Designing an antibody Fv against a cupin domain

A loop glutamate, with a proline beside it, marks the site on this target, an (S)-ureidoglycine aminohydrolase cupin domain-containing protein from Hyphomicrobiales. All structures and binding effects here come from computer modelling, not measurement.

Target sequence: MKSPTTKPRQKDIMTMQSDRSFQTDRIQRDRVTPDAQRKIASWTKWEANATEPFEIHYDRAVSFCVMEGRAKIAFTDGTSLDVQKDDFVTIKPDIKGVWTVIEPITNLYMYHDTGAPA

Starting Fv: VH: QVQLVQSGAEVKKPGSSVKVSCKASGYKSRLSVTHWVRQAPGQGLEWIGWIYFLNGITEYNEKFKGKATITADESTNTAYMELSSLRSEDTAVYYCARRIFFSNDNYWGQGTLVTVSS VL: DIQMTQSPSTLSASVGDRVTITCRSSQSLDNSDIGGKLEWYQQKPGKAPKLLIYKISERQSGVPARFSGSGSGTEFTLTISSLQPDDFATYYCFQSGLQPPTFGQGTKVEVK

Here is the predicted structure of the unmutated complex.
């Protein structure tokens, strides 16, 4: 008879998910933390369907969490970023990106300073 | 100096196909979208579809799904549109237009007359 | 589908006139997921369209200051403050913020 089944611990299950950490001097993506999940509950919702790729100029720092869907972002500094459910992203100001929405996306977001969004 | 040059005029029989090319010179950017637009004699402008050079994603006007196929060759900086199952009502001037993100650049080809007659 | 309706379809005017062309969308462009993208094009016979105004009110490089754009929601306007001989042409609005991207039917500005 085979040995007793070992189940992954809760910590191990979360560690087994893909590593979503990504960072440049202006862009950070991580997996949303429990503390962040509580904070984002009151943030502004943004939804988008697949459309022509569109540009955004980040005049203000922004944080967002992807609640549903997938997108790709190509930044003018050559950085490329994929975003999907449970990604928490922070973008410092004075950078531009082109969004391509791959699967209809829902984000909760907050801008952190004064400035105009693209 | 950026230019979009389209392939020459075509005379086609009903039921055949045609492939129109649109080559850009003087600049190359993967952060660009090429639109295809047609104009039947004496008529307004009609949007056909677009292609994003970075990732090859396309969208089509529902009217042209199954009729038009849009592709791009990044190595030659050329977009293509193929029209299948040509009919007399497909007689038109076909334009390509390229939009480069984060610039004021919006370039149009000279147009390609496609004439469909028996 | 979103519809873009221009008025008037034809406009007779003289050099020096103030010309106003209106474009109405069947849906608000303010409420698009990516924001409304509205452009104005000029086309002369046998020529490709030429971009005049992008993002509702931004003049393209090399476009004379007499051309201006404005609007929001469902109504957008192209204004030529003092019509010049070079301005007799057909004008189109174009939106690409909502699917599908859509041209207006055009407004022909012709000599009176």
């Amino acid at each position: 008879m085979k040995s007793p089944t070992t189940k992954p611990r809760q910590k191990d299950i979360m560690t087994m998910q893909s590593d979503r950490s990504f960072q440049t001097d202006r862009i950070q993506r991580d997996r949303v933390t429990p503390d962040a999940q509580r904070k984002i509950a009151s943030w502004t919702k943004w939804e988008a369907n697949a459309t022509e790729p569109f540009e955004i100029h980040y005049d203000r720092a922004v944080s967002f969490c992807v609640m549903e869907g997938r997108a790709k972002i190509a930044f003018t500094d050559g950085t490329s970023l994929d975003v999907q459910k449970d990604d928490f992203v922070t973008i410092k100001p004075d950078i531009k990106g082109v969004w391509t929405v791959i699967e209809p996306i829902t984000n909760l977001y907050m801008y952190h300073d004064t400035g105009a969004p693209a | 100096q950026v230019q979009l040059v389209q392939s020459g005029a075509e005379v086609k029989k009903p039921g055949s196909s045609v492939k129109v090319s649109c080559k850009a010179s003087g600049y190359k950017s993967r952060l660009s979208v090429t639109h295809w637009v047609r104009q039947a004699p004496g008529q307004g402008l009609e949007w056909i579809g677009w292609i994003y050079f970075l990732n090859g994603i396309t969208e089509y006007n529902e009217k042209f799904k199954g009729k038009a196929t849009i592709t791009a060759d990044e190595s030659t900086n050329t977009a293509y549109m193929e029209l299948s199952s040509l009919r007399s009502e497909d007689t038109a001037v076909y334009y390509c237009a390229r939009r480069i993100f984060f610039s004021n650049d919006n370039y149009w080809g000279q147009g390609t007359l496609v004439t469909v007659s028996s | 589908d979103i519809q873009m309706t221009q008025s008037p379809s034809t406009l007779s005017a003289s050099v020096g006139d103030r010309v106003t062309i209106t474009c109405r969308s069947s849906q608000s462009l303010d409420n698009s997921d990516i924001g409304g993208k509205l452009e104005w094009y000029q086309q002369k016979p046998g020529k490709a369209p030429k971009l005049l105004i992008y993002k509702i009110s931004e003049r393209q490089s090399g476009v004379p200051a007499r051309f201006s754009g404005s609007g929001s929601g469902t109504e957008f306007t192209l204004t030529i403050s003092s019509l010049q001989p070079d301005d007799f042409a057909t004008y189109y609005c174009f939106q690409s913020g909502l699917q599908p991207p859509t041209f207006g039917q055009g407004t022909k500005v012709e000599v009176k």

Numbering is sequential along each chain. Antibody residues are labelled heavy or light; all others belong to the target. Initially, heavy His35 and Arg99 engage Glu52, while heavy-chain hydrophobic side chains cover Pro53 and Val98. Each variant is made from, and compared with, the template, the best design so far.

1. What do heavy V33I/W50L and light D33Q do together? Result: predicted affinity decreases. Heavy Ile33 keeps Pro53, and light Gln33 settles against Trp46 and Phe54. Heavy Leu50, however, retains Glu52 but loses Pro53. Removing an aromatic face from the proline may be costly, though no mutation is isolated.

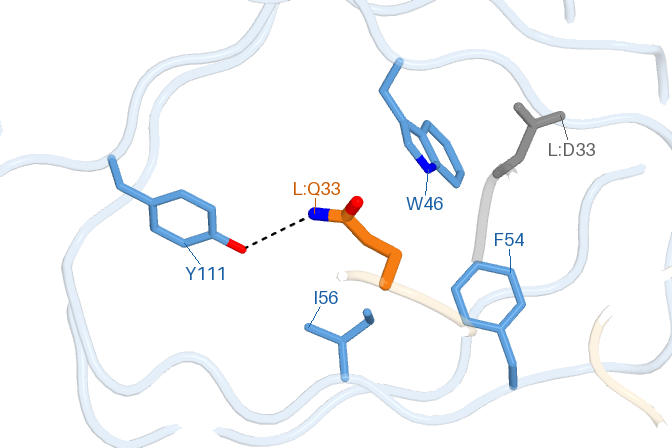
Light D33Q near Trp46 and Phe54, with the old binder overlaid on the new pose, the old side chain gray, the new orange and target residues blue. In every panel, a dashed line is a polar contact in that particular model; the discussion ignores those that don't recur across predictions.

2. How does heavy Y52F/F102I with light D33E fare? Result: it is predicted to bind worse. Heavy Phe52 preserves contact with Pro53 and Val98, and light Glu33 meets Trp46. In CDR-H3, heavy Phe102 lies against Glu55, Thr76, Lys96, Gly97 and Val98, with a backbone hydrogen bond to Glu55. Isoleucine only grazes Glu55 and Lys96, making it the likeliest cause.

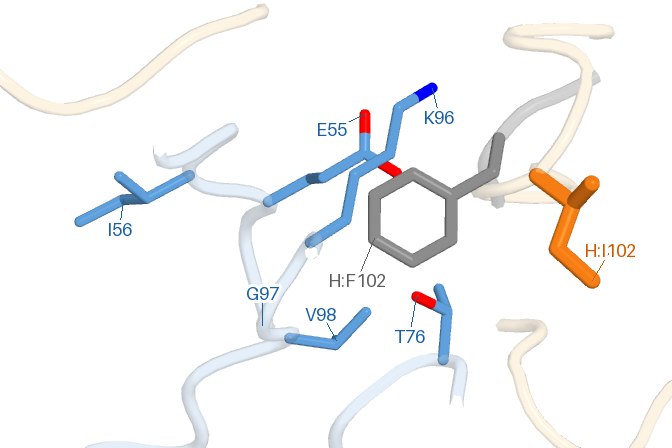
Heavy F102I beside Glu55, Thr76 and Lys96.

3. What happens with heavy F102M? Result: predicted affinity falls. Methionine reaches Glu55, Thr76 and Lys96, but Gly97, Val98 and the backbone hydrogen bond are lost. A flexible chain apparently fills this space less well than a flat ring.

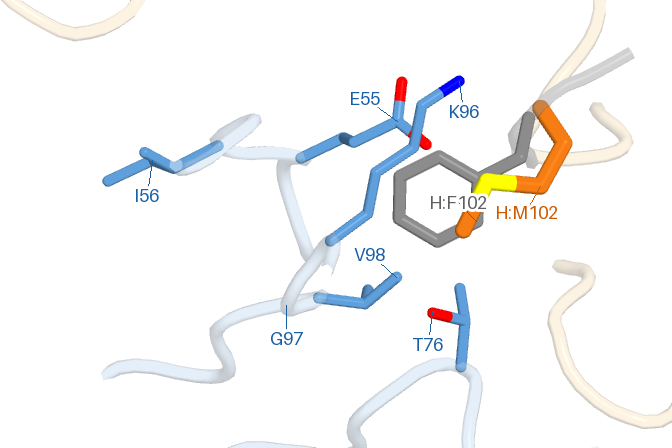
Heavy F102M near Glu55, Lys96 and Val98.

4. What comes of heavy L31T/Y52K/F102Y? Result: predicted binding is far worse, and the model cannot place the antibody reliably. All the replaced residues touch Val98 in the template, and each replacement is more polar. That may spoil a hydrophobic patch, but the effects cannot be separated.

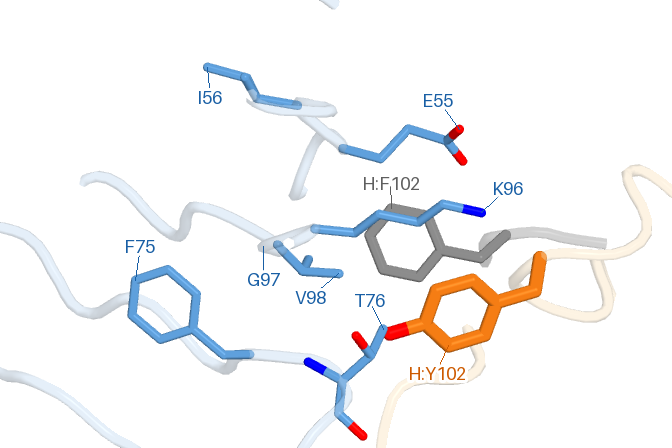
Heavy F102Y overlaid on the template's pose, near Glu55, Thr76 and Val98.

5. Does light S96A, in CDR-L3, matter? Result: predicted affinity is essentially unchanged. Serine only brushes Glu52, and alanine brushes Thr51 and Glu52, so the hydroxyl seems to contribute little in this template.

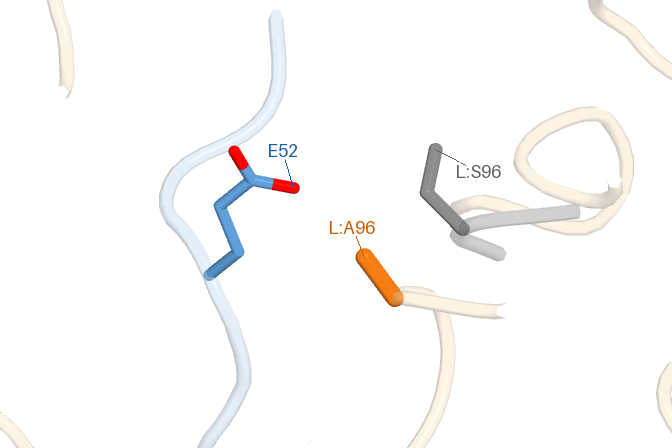
Light S96A beside Glu52.

6. What is the effect of heavy F102A? Result: predicted affinity drops sharply, and no dependable pose emerges. A methyl group cannot span the surface from Glu55 to Val98, which suggests that the ring anchors the complex.

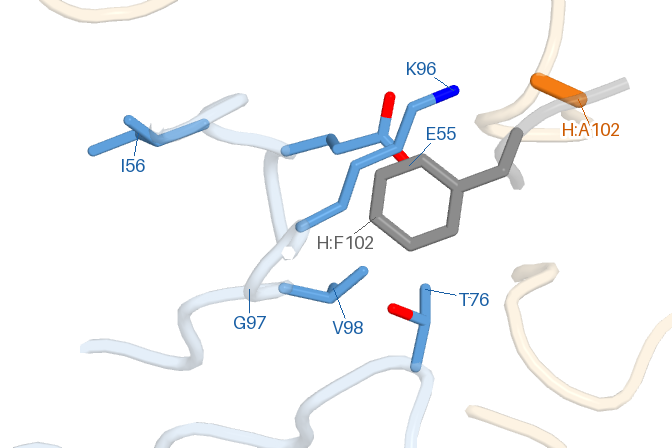
Heavy F102A with Glu55, Thr76 and Val98.

7. And heavy F102I alone? Result: this variant is predicted to bind far worse, with its placement uncertain. Isoleucine is hydrophobic but branches near the backbone, so shape probably matters too. The contacts do not explain why variant 2, which includes this mutation, suffers less.

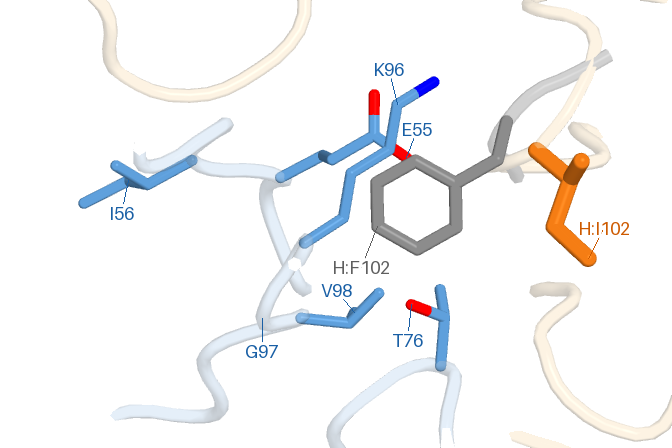
Heavy F102I with Glu55, Lys96 and Val98.

8. How does heavy F101M combine with light D33F/K55R? Result: there is a large decrease in predicted affinity, without a trustworthy pose. In the template, heavy Phe101 covers Pro53, Phe54 and Val98, light Asp33 skims Trp46 and Glu47, and light Lys55 has no consistent partner. Losing the central ring is a plausible but unproven cause.

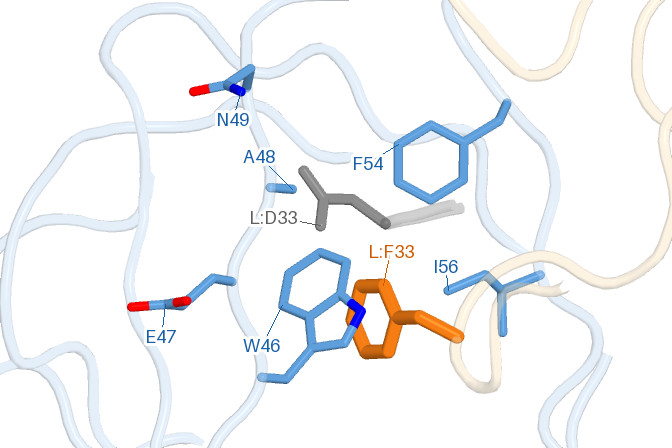
Light D33F overlaid on the template's pose, near Trp46, Glu47 and Phe54.

9. What does heavy L31F do in CDR-H1? Result: predicted affinity increases. Leucine touches Val98, while phenylalanine also reaches Ala74, probably burying more nonpolar surface. Elsewhere, heavy Ile57 gains Lys72 and Thr100, and light Gln99 loses Thr51. This variant becomes the template.

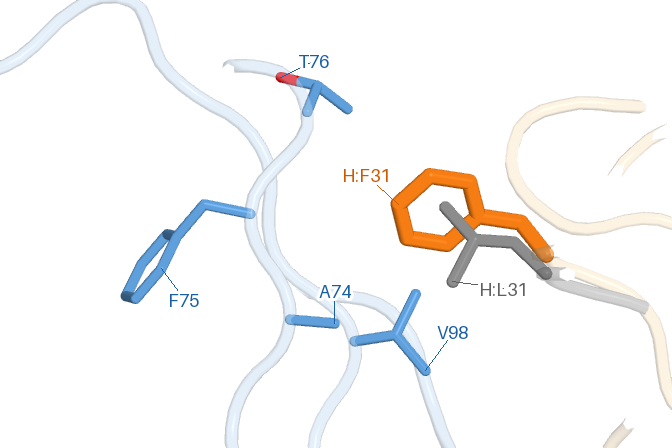
Heavy L31F beside Ala74 and Val98.

10. What follows from light D33N in CDR-L1? Result: the variant is predicted to bind better. Aspartate rests against Trp46. Asparagine instead contacts Ala48 and Phe54 and hydrogen-bonds to Thr51 and the Asn49 backbone. Its neutral amide can donate hydrogen bonds, which likely suits this loop better than a carboxylate. The mutation is carried forward.

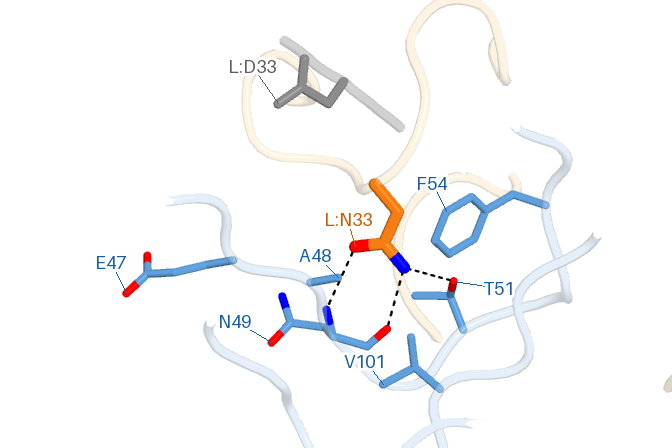
Light D33N near Asn49, Thr51 and Phe54, with the old binder overlaid on the new pose.

11. How does heavy Y52E with light N33L/K37N compare? Result: predicted affinity decreases. Heavy Glu52 keeps Pro53 but loses Val98. Light Leu33, unable to make the amide's hydrogen bonds, shifts to Trp46, and light Asn37 gives up the lysine's faint contact with Glu52 and Pro53. Any of these losses could contribute.

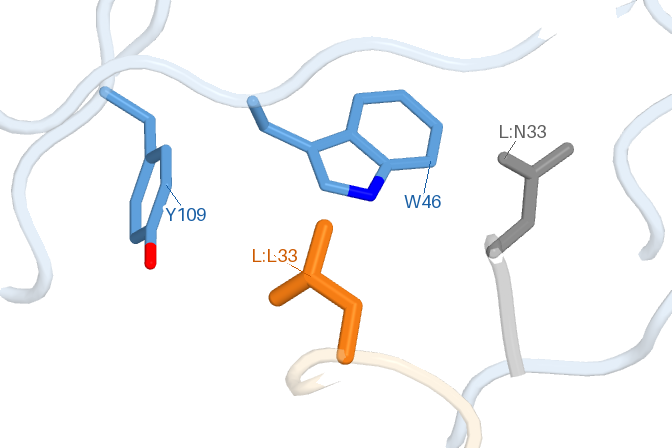
Light N33L near Trp46 and Tyr109, with the old binder overlaid on the new pose.

12. What about light I34L? Result: predicted binding stays about level. Both isomers lean on Phe54, so either shape seems adequate. The template keeps isoleucine.

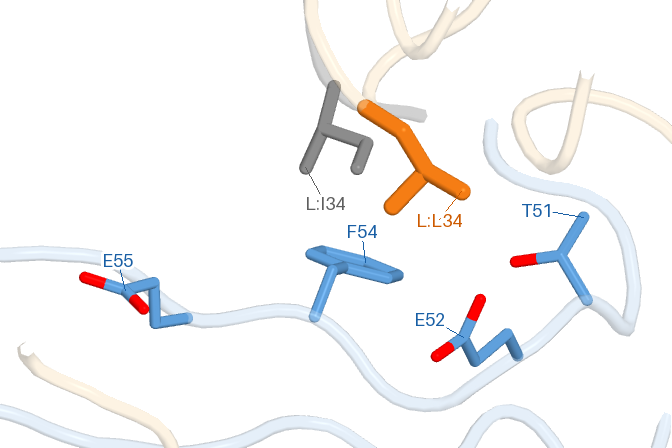
Light I34L beside Phe54.

13. How does heavy F31I perform? Result: predicted affinity falls steeply. Isoleucine holds Val98 but loses Ala74, and the hydrogen bond from heavy Asn55 to Thr100 disappears. Like leucine, it appears to lack the ring's reach.

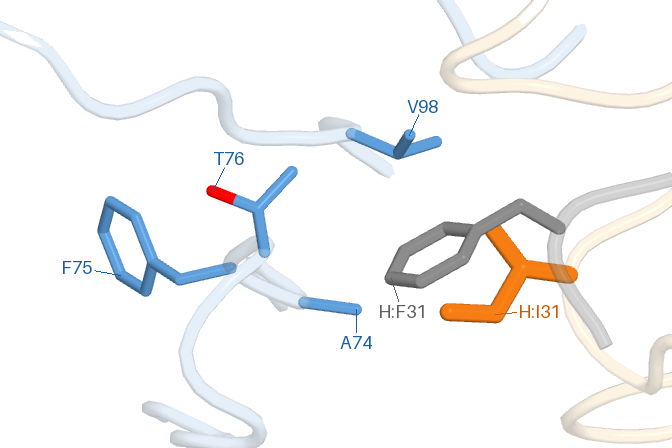
Heavy F31I near Ala74 and Val98.

14. What do heavy Y52F/I57V and light Q99N produce? Result: predicted affinity rises. In CDR-H2, heavy Phe52 covers Pro53 and Val98 without the hydroxyl, heavy Val57 adds Ile102 to its Lys72 and Thr100 contacts, and heavy Asn55 gains Lys72. Light Asn99, like the glutamine, remains peripheral. These smaller side chains may seat more snugly, but none can be credited alone. All enter the template.

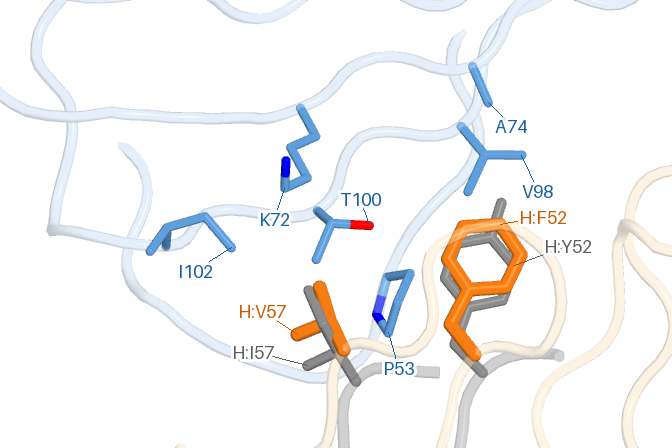
Heavy Y52F/I57V with Pro53, Lys72, Val98, Thr100 and Ile102.

15. Does heavy S32A make a difference? Result: predicted affinity hardly moves. Neither residue touches the target consistently. A salt bridge appears between light Lys37 and Glu52 without evident benefit, and the serine stays.

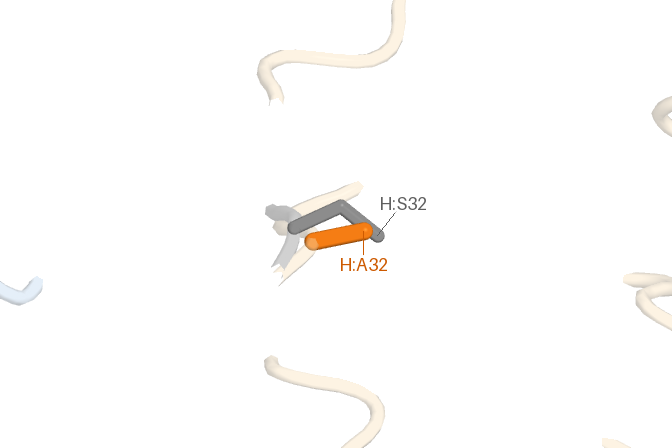
Heavy S32A, with no target residue close enough to draw.

16. What happens with heavy W50H/V57Y and light N33F? Result: the variant is predicted to bind far worse. Heavy His50 keeps Glu52 and Pro53 but loses Thr51, and heavy Tyr57 loses Lys72. Light Phe33 trades Phe54 and the Thr51 hydrogen bond for Trp46. The damage may be shared among them.

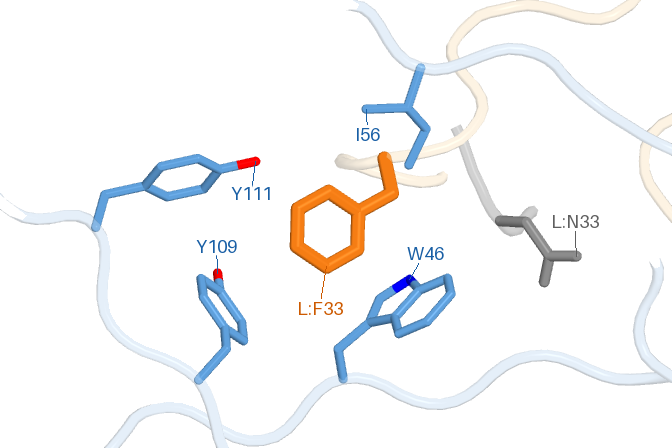
Light N33F near Trp46 and Tyr109, with the old binder overlaid on the new pose.

The best design overall is variant 14, carrying heavy L31F/Y52F/I57V and light D33N/Q99N. It is predicted to bind far better than the starting Fv, with a confidently modelled interface.

Final Fv: VH: QVQLVQSGAEVKKPGSSVKVSCKASGYKSRFSVTHWVRQAPGQGLEWIGWIFFLNGVTEYNEKFKGKATITADESTNTAYMELSSLRSEDTAVYYCARRIFFSNDNYWGQGTLVTVSS VL: DIQMTQSPSTLSASVGDRVTITCRSSQSLDNSNIGGKLEWYQQKPGKAPKLLIYKISERQSGVPARFSGSGSGTEFTLTISSLQPDDFATYYCFQSGLNPPTFGQGTKVEVK

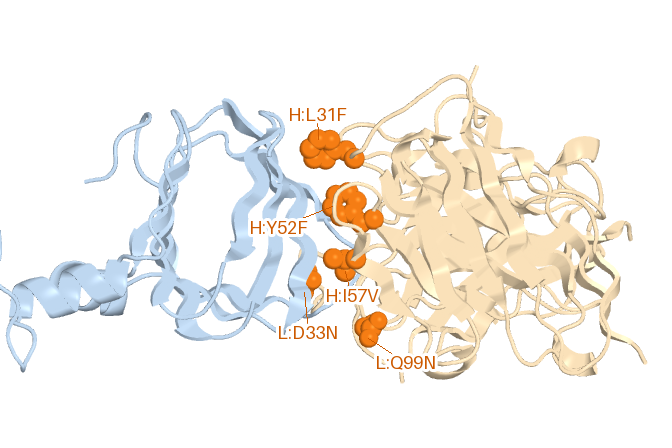
The final complex, with the target pale blue, the binder pale orange and side chains that differ from the start as orange spheres.

The predictions favor aromatic rings over the surface around Pro53 and Val98. Single mutations support phenylalanine at heavy 102, beside Glu55, and at heavy 31, reaching Ala74. Heavy Trp50, Phe52 and Phe101 complete the cover, and heavy Val57 fits by Thr100 and Ile102, though these are tested only in combinations.

The target's loop appears to want polar partners. Light Asn33 hydrogen-bonds to Thr51, while Glu52 takes a salt bridge from heavy Arg99 and a hydrogen bond from heavy His35, neither of which is varied. Light 34 accepts isoleucine or leucine against Phe54.

The predictions argue against aliphatic replacements at heavy 31 and 102 and, less certainly, against charge at heavy 52 or hydrophobic residues at light 33. Contact with Trp46 appears to be a poor substitute for hydrogen bonding to the loop.